# Fitting a nanobody to a hydrophobic site with charged edges

This site on the antibiotic biosynthesis monooxygenase of an Acidimicrobiaceae bacterium posed two chemical problems at once. Its helices and strands presented hydrophobic side chains to be covered, but acidic and basic groups lay close by, and those are costly to bury without a partner. The structures and binding changes described here were all predicted by computation, and none was observed experimentally.

Target sequence: MLIVAGTINVDPADVPLLRAAAALMMAATHQEPGNIEYVFSVSVADPGNVQIFEIWESADDLEKHFTLPHMATFQSTLKELTITGRALHRYEVASSEPM

Starting nanobody: EVQLLESGGGLVQAGDSLRLSCAASGRTSSLYSMGWFRQAPGKEREFVAAIRLKGGNPYYADSVKGRFTISRDNAKNTVYLQMNSLKPEDTAIYYCAASEEDAYLFYFLPSEYNYWGQGTQVTVSS

Numbering is sequential along each chain and follows no antibody scheme. At the start, the binder's CDR3 laid residues 104 to 109 across target I8, F66, M71, F74, Q75, L78, K79 and I83. Salt bridges joined binder E101 and E112 to target R86, and binder R52, in CDR2, to target E63. Every edit was made in the binder, and each variant was compared with the template, meaning the best design up to that point.

## 1. Four CDR3 aromatics

The edits were Y to L at position 104, F to Y at 106, Y to N at 107 and F to Y at 108. On the target, the first of these rings had covered F66 and M71, the second I8, L78, I83 and R86, and the last two Q75, L78 and K79 between them.

Swapped into the template, the edits severely impaired predicted binding. No reliable pose emerged, so the damage could not be traced to any one ring.

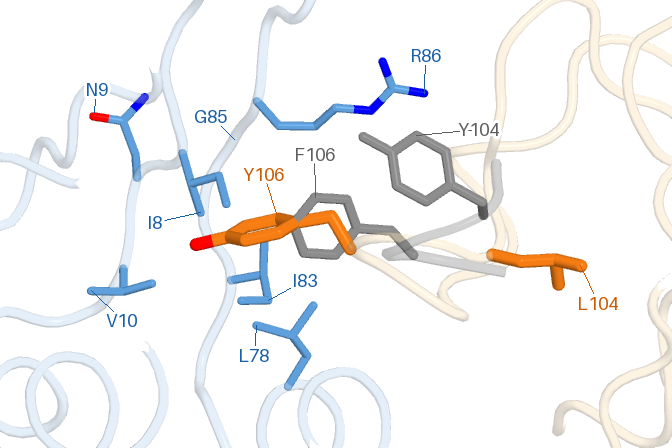
F to Y at 106 and Y to L at 104, overlaid on the earlier pose, with old side chains gray, new ones orange and target residues, including I8, L78 and I83, blue. Throughout, dashed lines are the polar contacts of just the one model drawn; the text follows the consensus of the predictions, so the two can differ.

## 2. Positions 57 and 105

This variant combined N to Q at position 57 in CDR2 with L to I at 105 in CDR3. The asparagine had grazed target F66 and T67, while the leucine lay against target F74 and L78.

The predicted outcome was a less stable complex. The pose shifted, with the glutamine reaching target E63 and the isoleucine leaving target F74 for F66 and M71. Binder R52 lost its salt bridge, which may have been part of the cost.

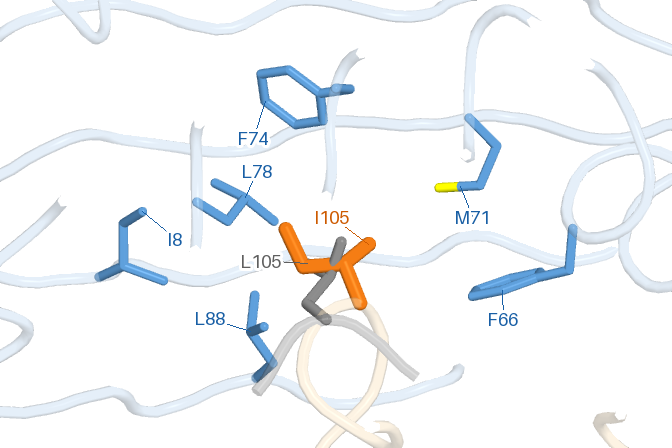
L to I at 105, beside target F66, M71, F74 and L78.

## 3. Positions 59, 105, 108 and 112

Next came Y to F at position 59, L to V at 105, F to M at 108 and E to Y at 112. The CDR2 tyrosine had touched target Q75, the two hydrophobic residues spanned target F74, L78 and K79, and the glutamate paired with target R86.

The set seemed to diminish predicted affinity greatly. Neither valine nor methionine held target L78, and the new tyrosine scarcely reached target R86. Losing both hydrophobic cover and a charge pair was a plausible cause.

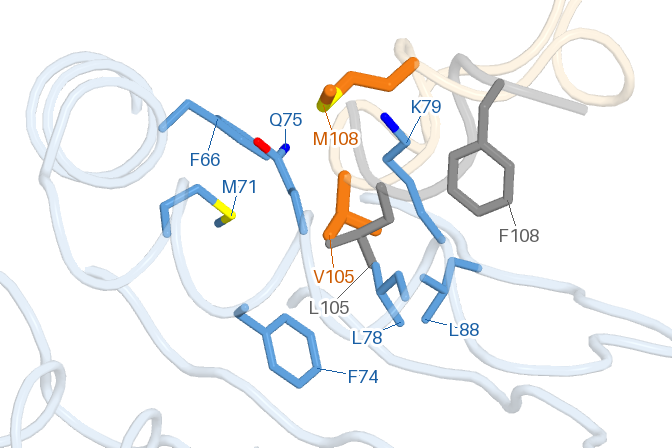
L to V at 105 and F to M at 108, near target M71, Q75 and L78.

## 4. Positions 54 and 108

The edits were K to R at position 54 in CDR2 and F to W at 108 in CDR3. The lysine had rested on target E63, and the phenylalanine on target L78 and K79.

Placed in the template, the pair boosted predicted binding, and both edits were carried forward. Each kept its partners, and the arginine also approached target R90 despite their like charges. Binder D102 lost an unfavorable approach to target E63 and gained a backbone hydrogen bond to target R86. That relief, or broader cover from the indole, may have helped, but neither edit was tested alone.

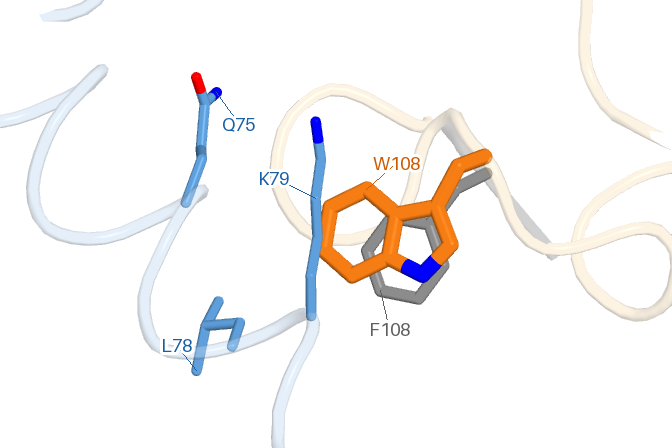
F to W at 108, with target Q75, L78 and K79.

## 5. Positions 55 and 103

Here G to Y at position 55 in CDR2 accompanied A to P at 103 in CDR3. The small original residues had only brushed target E63 and R86, respectively.

The computed result was a strongly destabilized complex. The new tyrosine hydrogen-bonded to target D60, but binder E101 lost its salt bridge, and binder Y104 traded target M71 and Q75 for V4 and E54. In this template, the rearrangement apparently cost more than it returned.

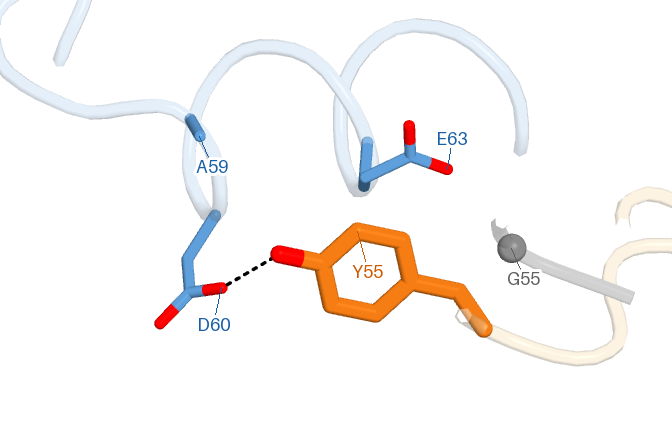
G to Y at 55, near target A59, D60 and E63.

## 6. Positions 54, 57, 105 and 108

This variant made R to Q at position 54, N to M at 57, L to S at 105 and W to Q at 108. The arginine had touched target E63 and R90, the asparagine very little, and the leucine and tryptophan target F74, L78 and K79.

Together they appeared to cut predicted affinity sharply, and the binder could not be placed with confidence. Small or polar replacements would be expected to cover that hydrophobic surface poorly.

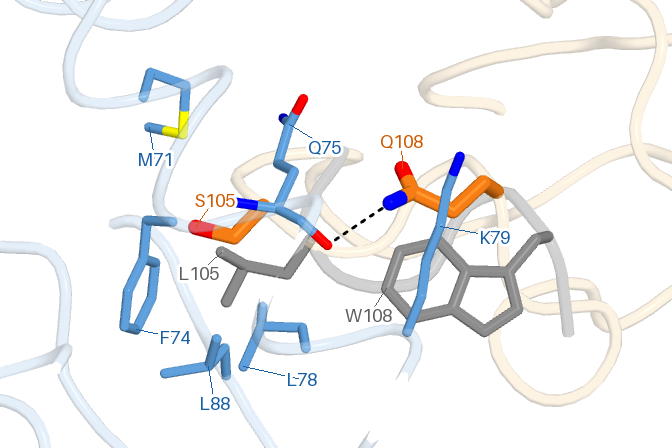
L to S at 105 and W to Q at 108, with target F74, L78 and K79.

## 7. Positions 54, 55, 59 and 102

The edits were R to Y at position 54, G to Y at 55, Y to L at 59 and D to E at 102. The arginine had met target E63 and R90, and the aspartate had a backbone hydrogen bond to target R86; the other two made only glancing contacts.

Introduced into the template, they badly impaired modelled binding. Binder Y55 hydrogen-bonded to target R90, but the other three new residues found no lasting partner and binder E101 lost its salt bridge. Those losses probably outweighed the gain.

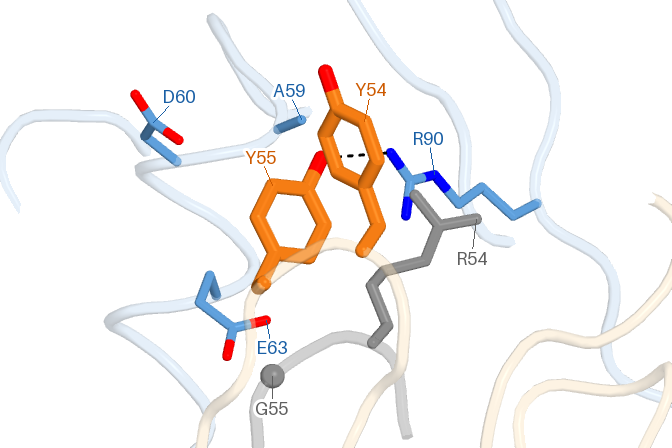
G to Y at 55 and R to Y at 54, near target D60, E63 and R90.

## 8. Positions 57 and 110

N to V at position 57 was paired with P to E at 110. The asparagine had skimmed target E63, F66 and T67, and the CDR3 proline had no persistent partner.

The outcome was a destabilized complex in the prediction. The valine only grazed target T67 and the glutamate engaged nothing consistently, so the contacts did not explain the loss.

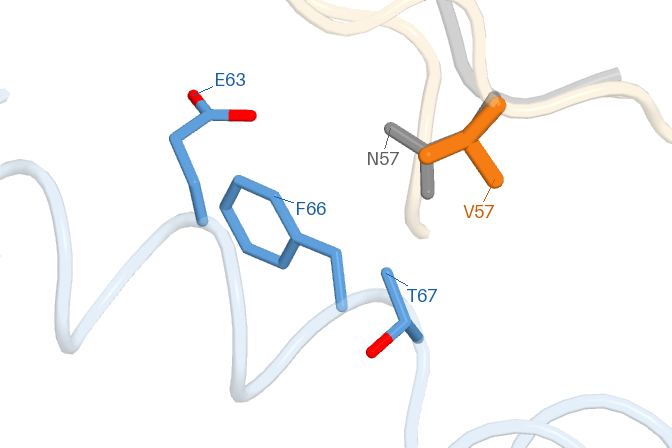
N to V at 57, beside target E63, F66 and T67.

## 9. Positions 107 and 109

Both edits lay in CDR3: Y to W at position 107 and L to F at 109. The tyrosine had lain along target Q75 and hydrogen-bonded to target K79, while the leucine touched target I83.

They seemed to lower predicted affinity a great deal. The tryptophan lost target K79, the phenylalanine moved to target R86, and binder E101 and D102 lost their bonds to that arginine. The larger rings may have displaced the loop.

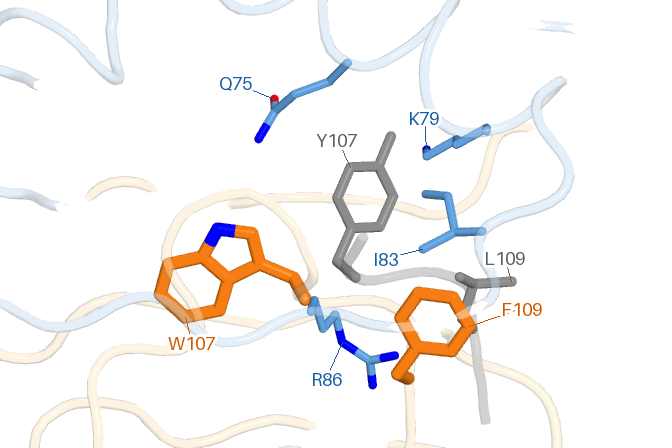
Y to W at 107 and L to F at 109, with target Q75, K79, I83 and R86.

## 10. Positions 104, 105, 107 and 109

This variant carried Y to L at position 104, L to I at 105, Y to L at 107 and L to Y at 109. The originals had covered target F66, M71, F74, Q75, L78, K79 and I83.

Swapped into the template, the set greatly weakened predicted binding. The binder shifted, and although the isoleucine and tyrosine found partners, both new leucines made only faint contact. This suggested that hydrophobicity needed the matching shape.

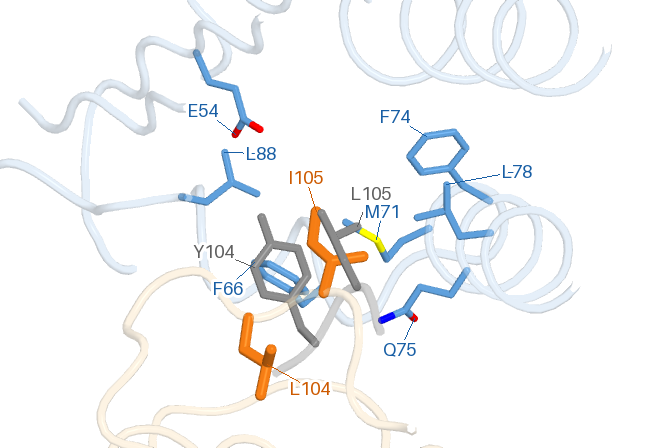
L to I at 105 and Y to L at 104, near target F66, M71, F74 and Q75.

## 11. Positions 57 and 107

The edits were N to T at position 57, which had lightly met target E63, F66 and T67, and Y to S at 107, which had held target Q75 and K79.

The modelled outcome was a much less stable complex. The threonine reached target F66, but the serine had no stable partner, and binder E101 and D102 again let go of target R86. The tyrosine may have braced the loop as well as supplying contacts.

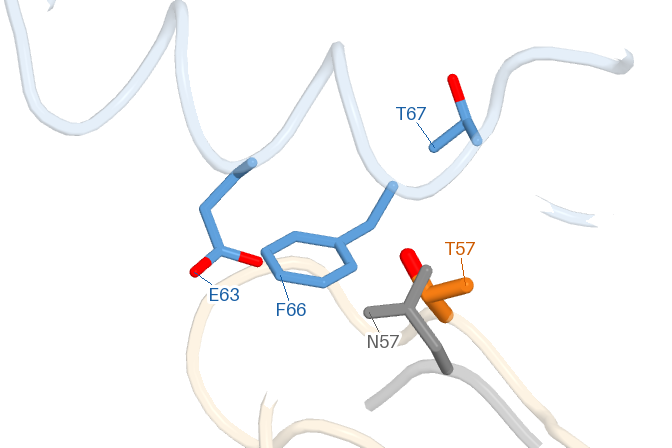
N to T at 57, with target E63, F66 and T67.

## 12. Position 112

A single edit, E to D at position 112, shortened a CDR3 side chain that had lain against target R86 and formed a salt bridge with it.

It seemed to diminish computed affinity sharply. The salt bridge survived, but the packing went, as did the backbone hydrogen bond between binder D102 and target R86. Reach may have mattered in this template, though these changes hardly explained so large a loss.

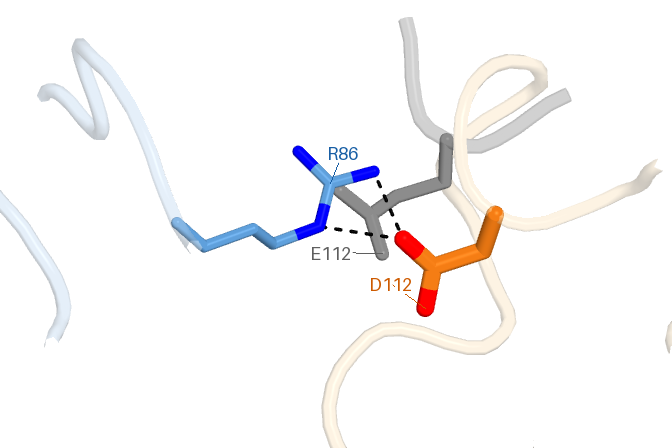
E to D at 112, opposite target R86.

## 13. Positions 55, 57, 102 and 104

The edits were G to Y at position 55, N to V at 57, D to S at 102 and Y to H at 104. The first two residues had made only faint contacts. The aspartate had bonded to target R86, and the tyrosine had covered target F66 and M71, with a backbone hydrogen bond to Q75.

Placed in the template, the four boosted predicted binding and were all carried forward. Binder Y55 lay along target D60, E63, K64 and T67, hydrogen-bonding to the first. The valine met target T67 and the serine target R90, while the histidine touched little. Binder R54 left the like-charged target R90 for a salt bridge with target D60, and binder Y32 hydrogen-bonded to target R90.

Better packing and charge matching around CDR2 probably offset the loss of binder E101's salt bridge. Both CDR2 edits had appeared in losing variants, so the credit belonged to the combination.

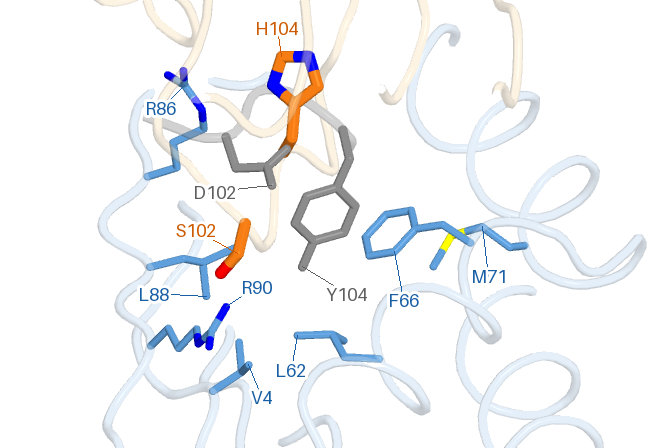
Y to H at 104 and D to S at 102, near target F66, M71, R86 and R90.

## 14. Position 112 in the new template

E to D at position 112 was made again, with the glutamate still lying against target R86 and paired with its charge.

The outcome was a complex of essentially unchanged predicted stability, and the template kept its glutamate. The aspartate again retained the salt bridge. Its earlier penalty may have depended on the bond made by binder D102, a residue since replaced.

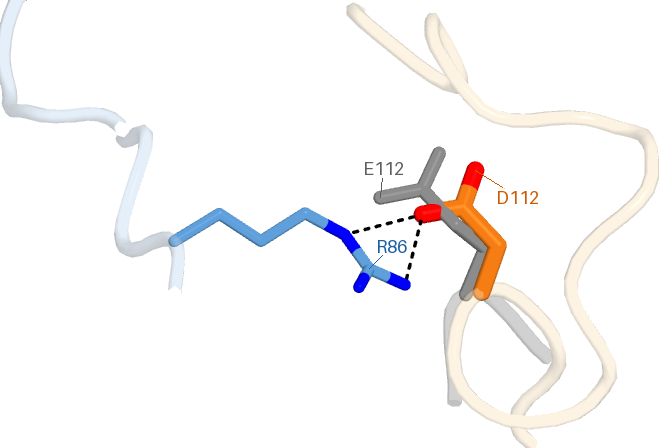
E to D at 112, beside target R86.

## 15. Position 103

The only edit was A to P at position 103, where the alanine now lightly touched target V4 and F66.

It seemed to enhance predicted affinity and was carried forward. The proline settled against both residues, and binder L105 also gained target F66. The ring probably filled a small hydrophobic space. In variant 5 it had only grazed target R86, so its value apparently depended on how the loop sat.

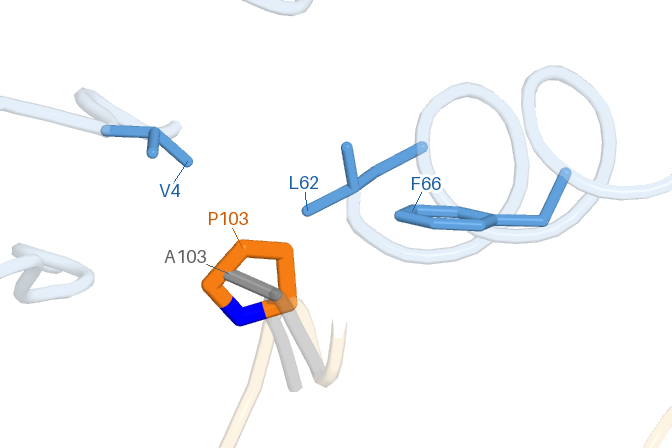
A to P at 103, with target V4, L62 and F66.

## 16. Positions 55, 104, 108 and 111

This variant made Y to G at position 55, H to T at 104, W to Q at 108 and S to Y at 111. The tyrosine had lined the target helix from D60 to T67, and the histidine had brushed target F66 and Q75. The tryptophan covered target L78 and K79, and the serine hydrogen-bonded to target R86.

Introduced into the template, the edits severely impaired predicted binding, leaving no dependable pose. Removing two large contact surfaces together was a likely cause.

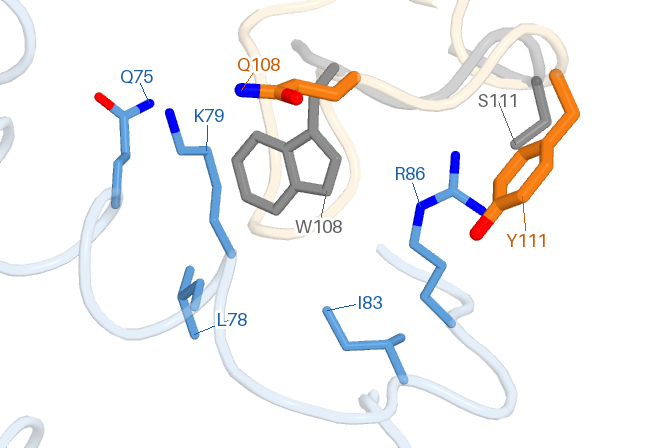
W to Q at 108 and S to Y at 111, overlaid on the earlier pose near target L78, K79 and R86.

## 17. Position 59

The edit was Y to H at position 59, a CDR2 residue that by now only skirted target F66 and Q75.

The computed outcome was a complex about as stable as before, and the tyrosine stayed. The histidine merely grazed target Q75, consistent with a peripheral position.

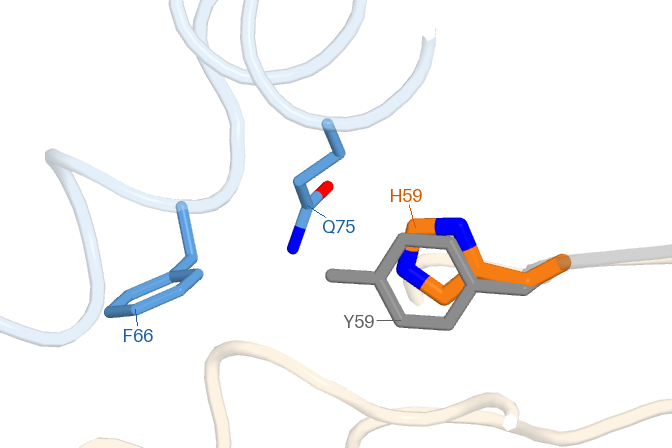
Y to H at 59, near target F66 and Q75.

## The resulting design

The best design was variant 15, predicted to bind far better than the starting nanobody. It carried R54, Y55, V57, S102, P103, H104 and W108, and its interface was modelled with confidence.

Final sequence: EVQLLESGGGLVQAGDSLRLSCAASGRTSSLYSMGWFRQAPGKEREFVAAIRLRYGVPYYADSVKGRFTISRDNAKNTVYLQMNSLKPEDTAIYYCAASEESPHLFYWLPSEYNYWGQGTQVTVSS

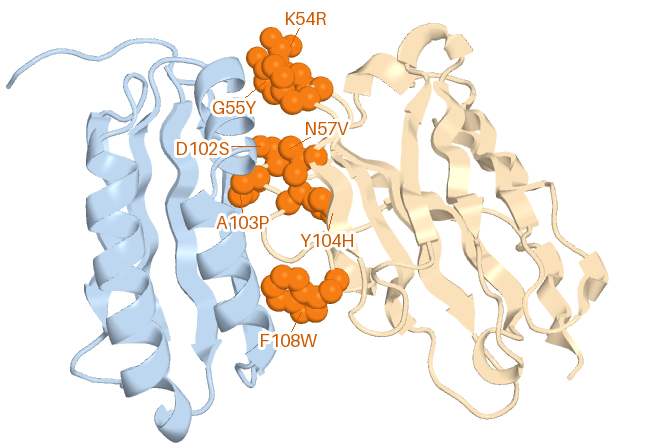
The whole final complex, with the target pale blue, the binder pale orange and the side chains that differ from the start as orange spheres.

## What this target wants from a binder

The predictions favored a hydrophobic CDR3 of a particular shape. That meant leucine at 105 against target F66, M71 and L78, phenylalanine at 106 against target I8, L78 and I83, tyrosine at 107 hydrogen-bonding to target K79, and tryptophan at 108 over target L78 and K79. Proline at 103, once it faced target V4 and F66, was the only gain isolated by a single edit.

Around this core, they favored complementary charges and hydrogen bonds. Binder R52 and R54 paired with target E63 and D60, and binder Y55 lay along the same helix. Binder S111 and E112 held target R86, while the uncharged binder Y32 and S102 bonded to target R90.

They disfavored every variant that replaced binder L105, F106, Y107 or L109, or put glutamine at 108, although each of those edits came with others. Shortening the acid at 112 was costly in one template and neutral in another, so the predictions also favored retesting an edit after its neighbors had changed.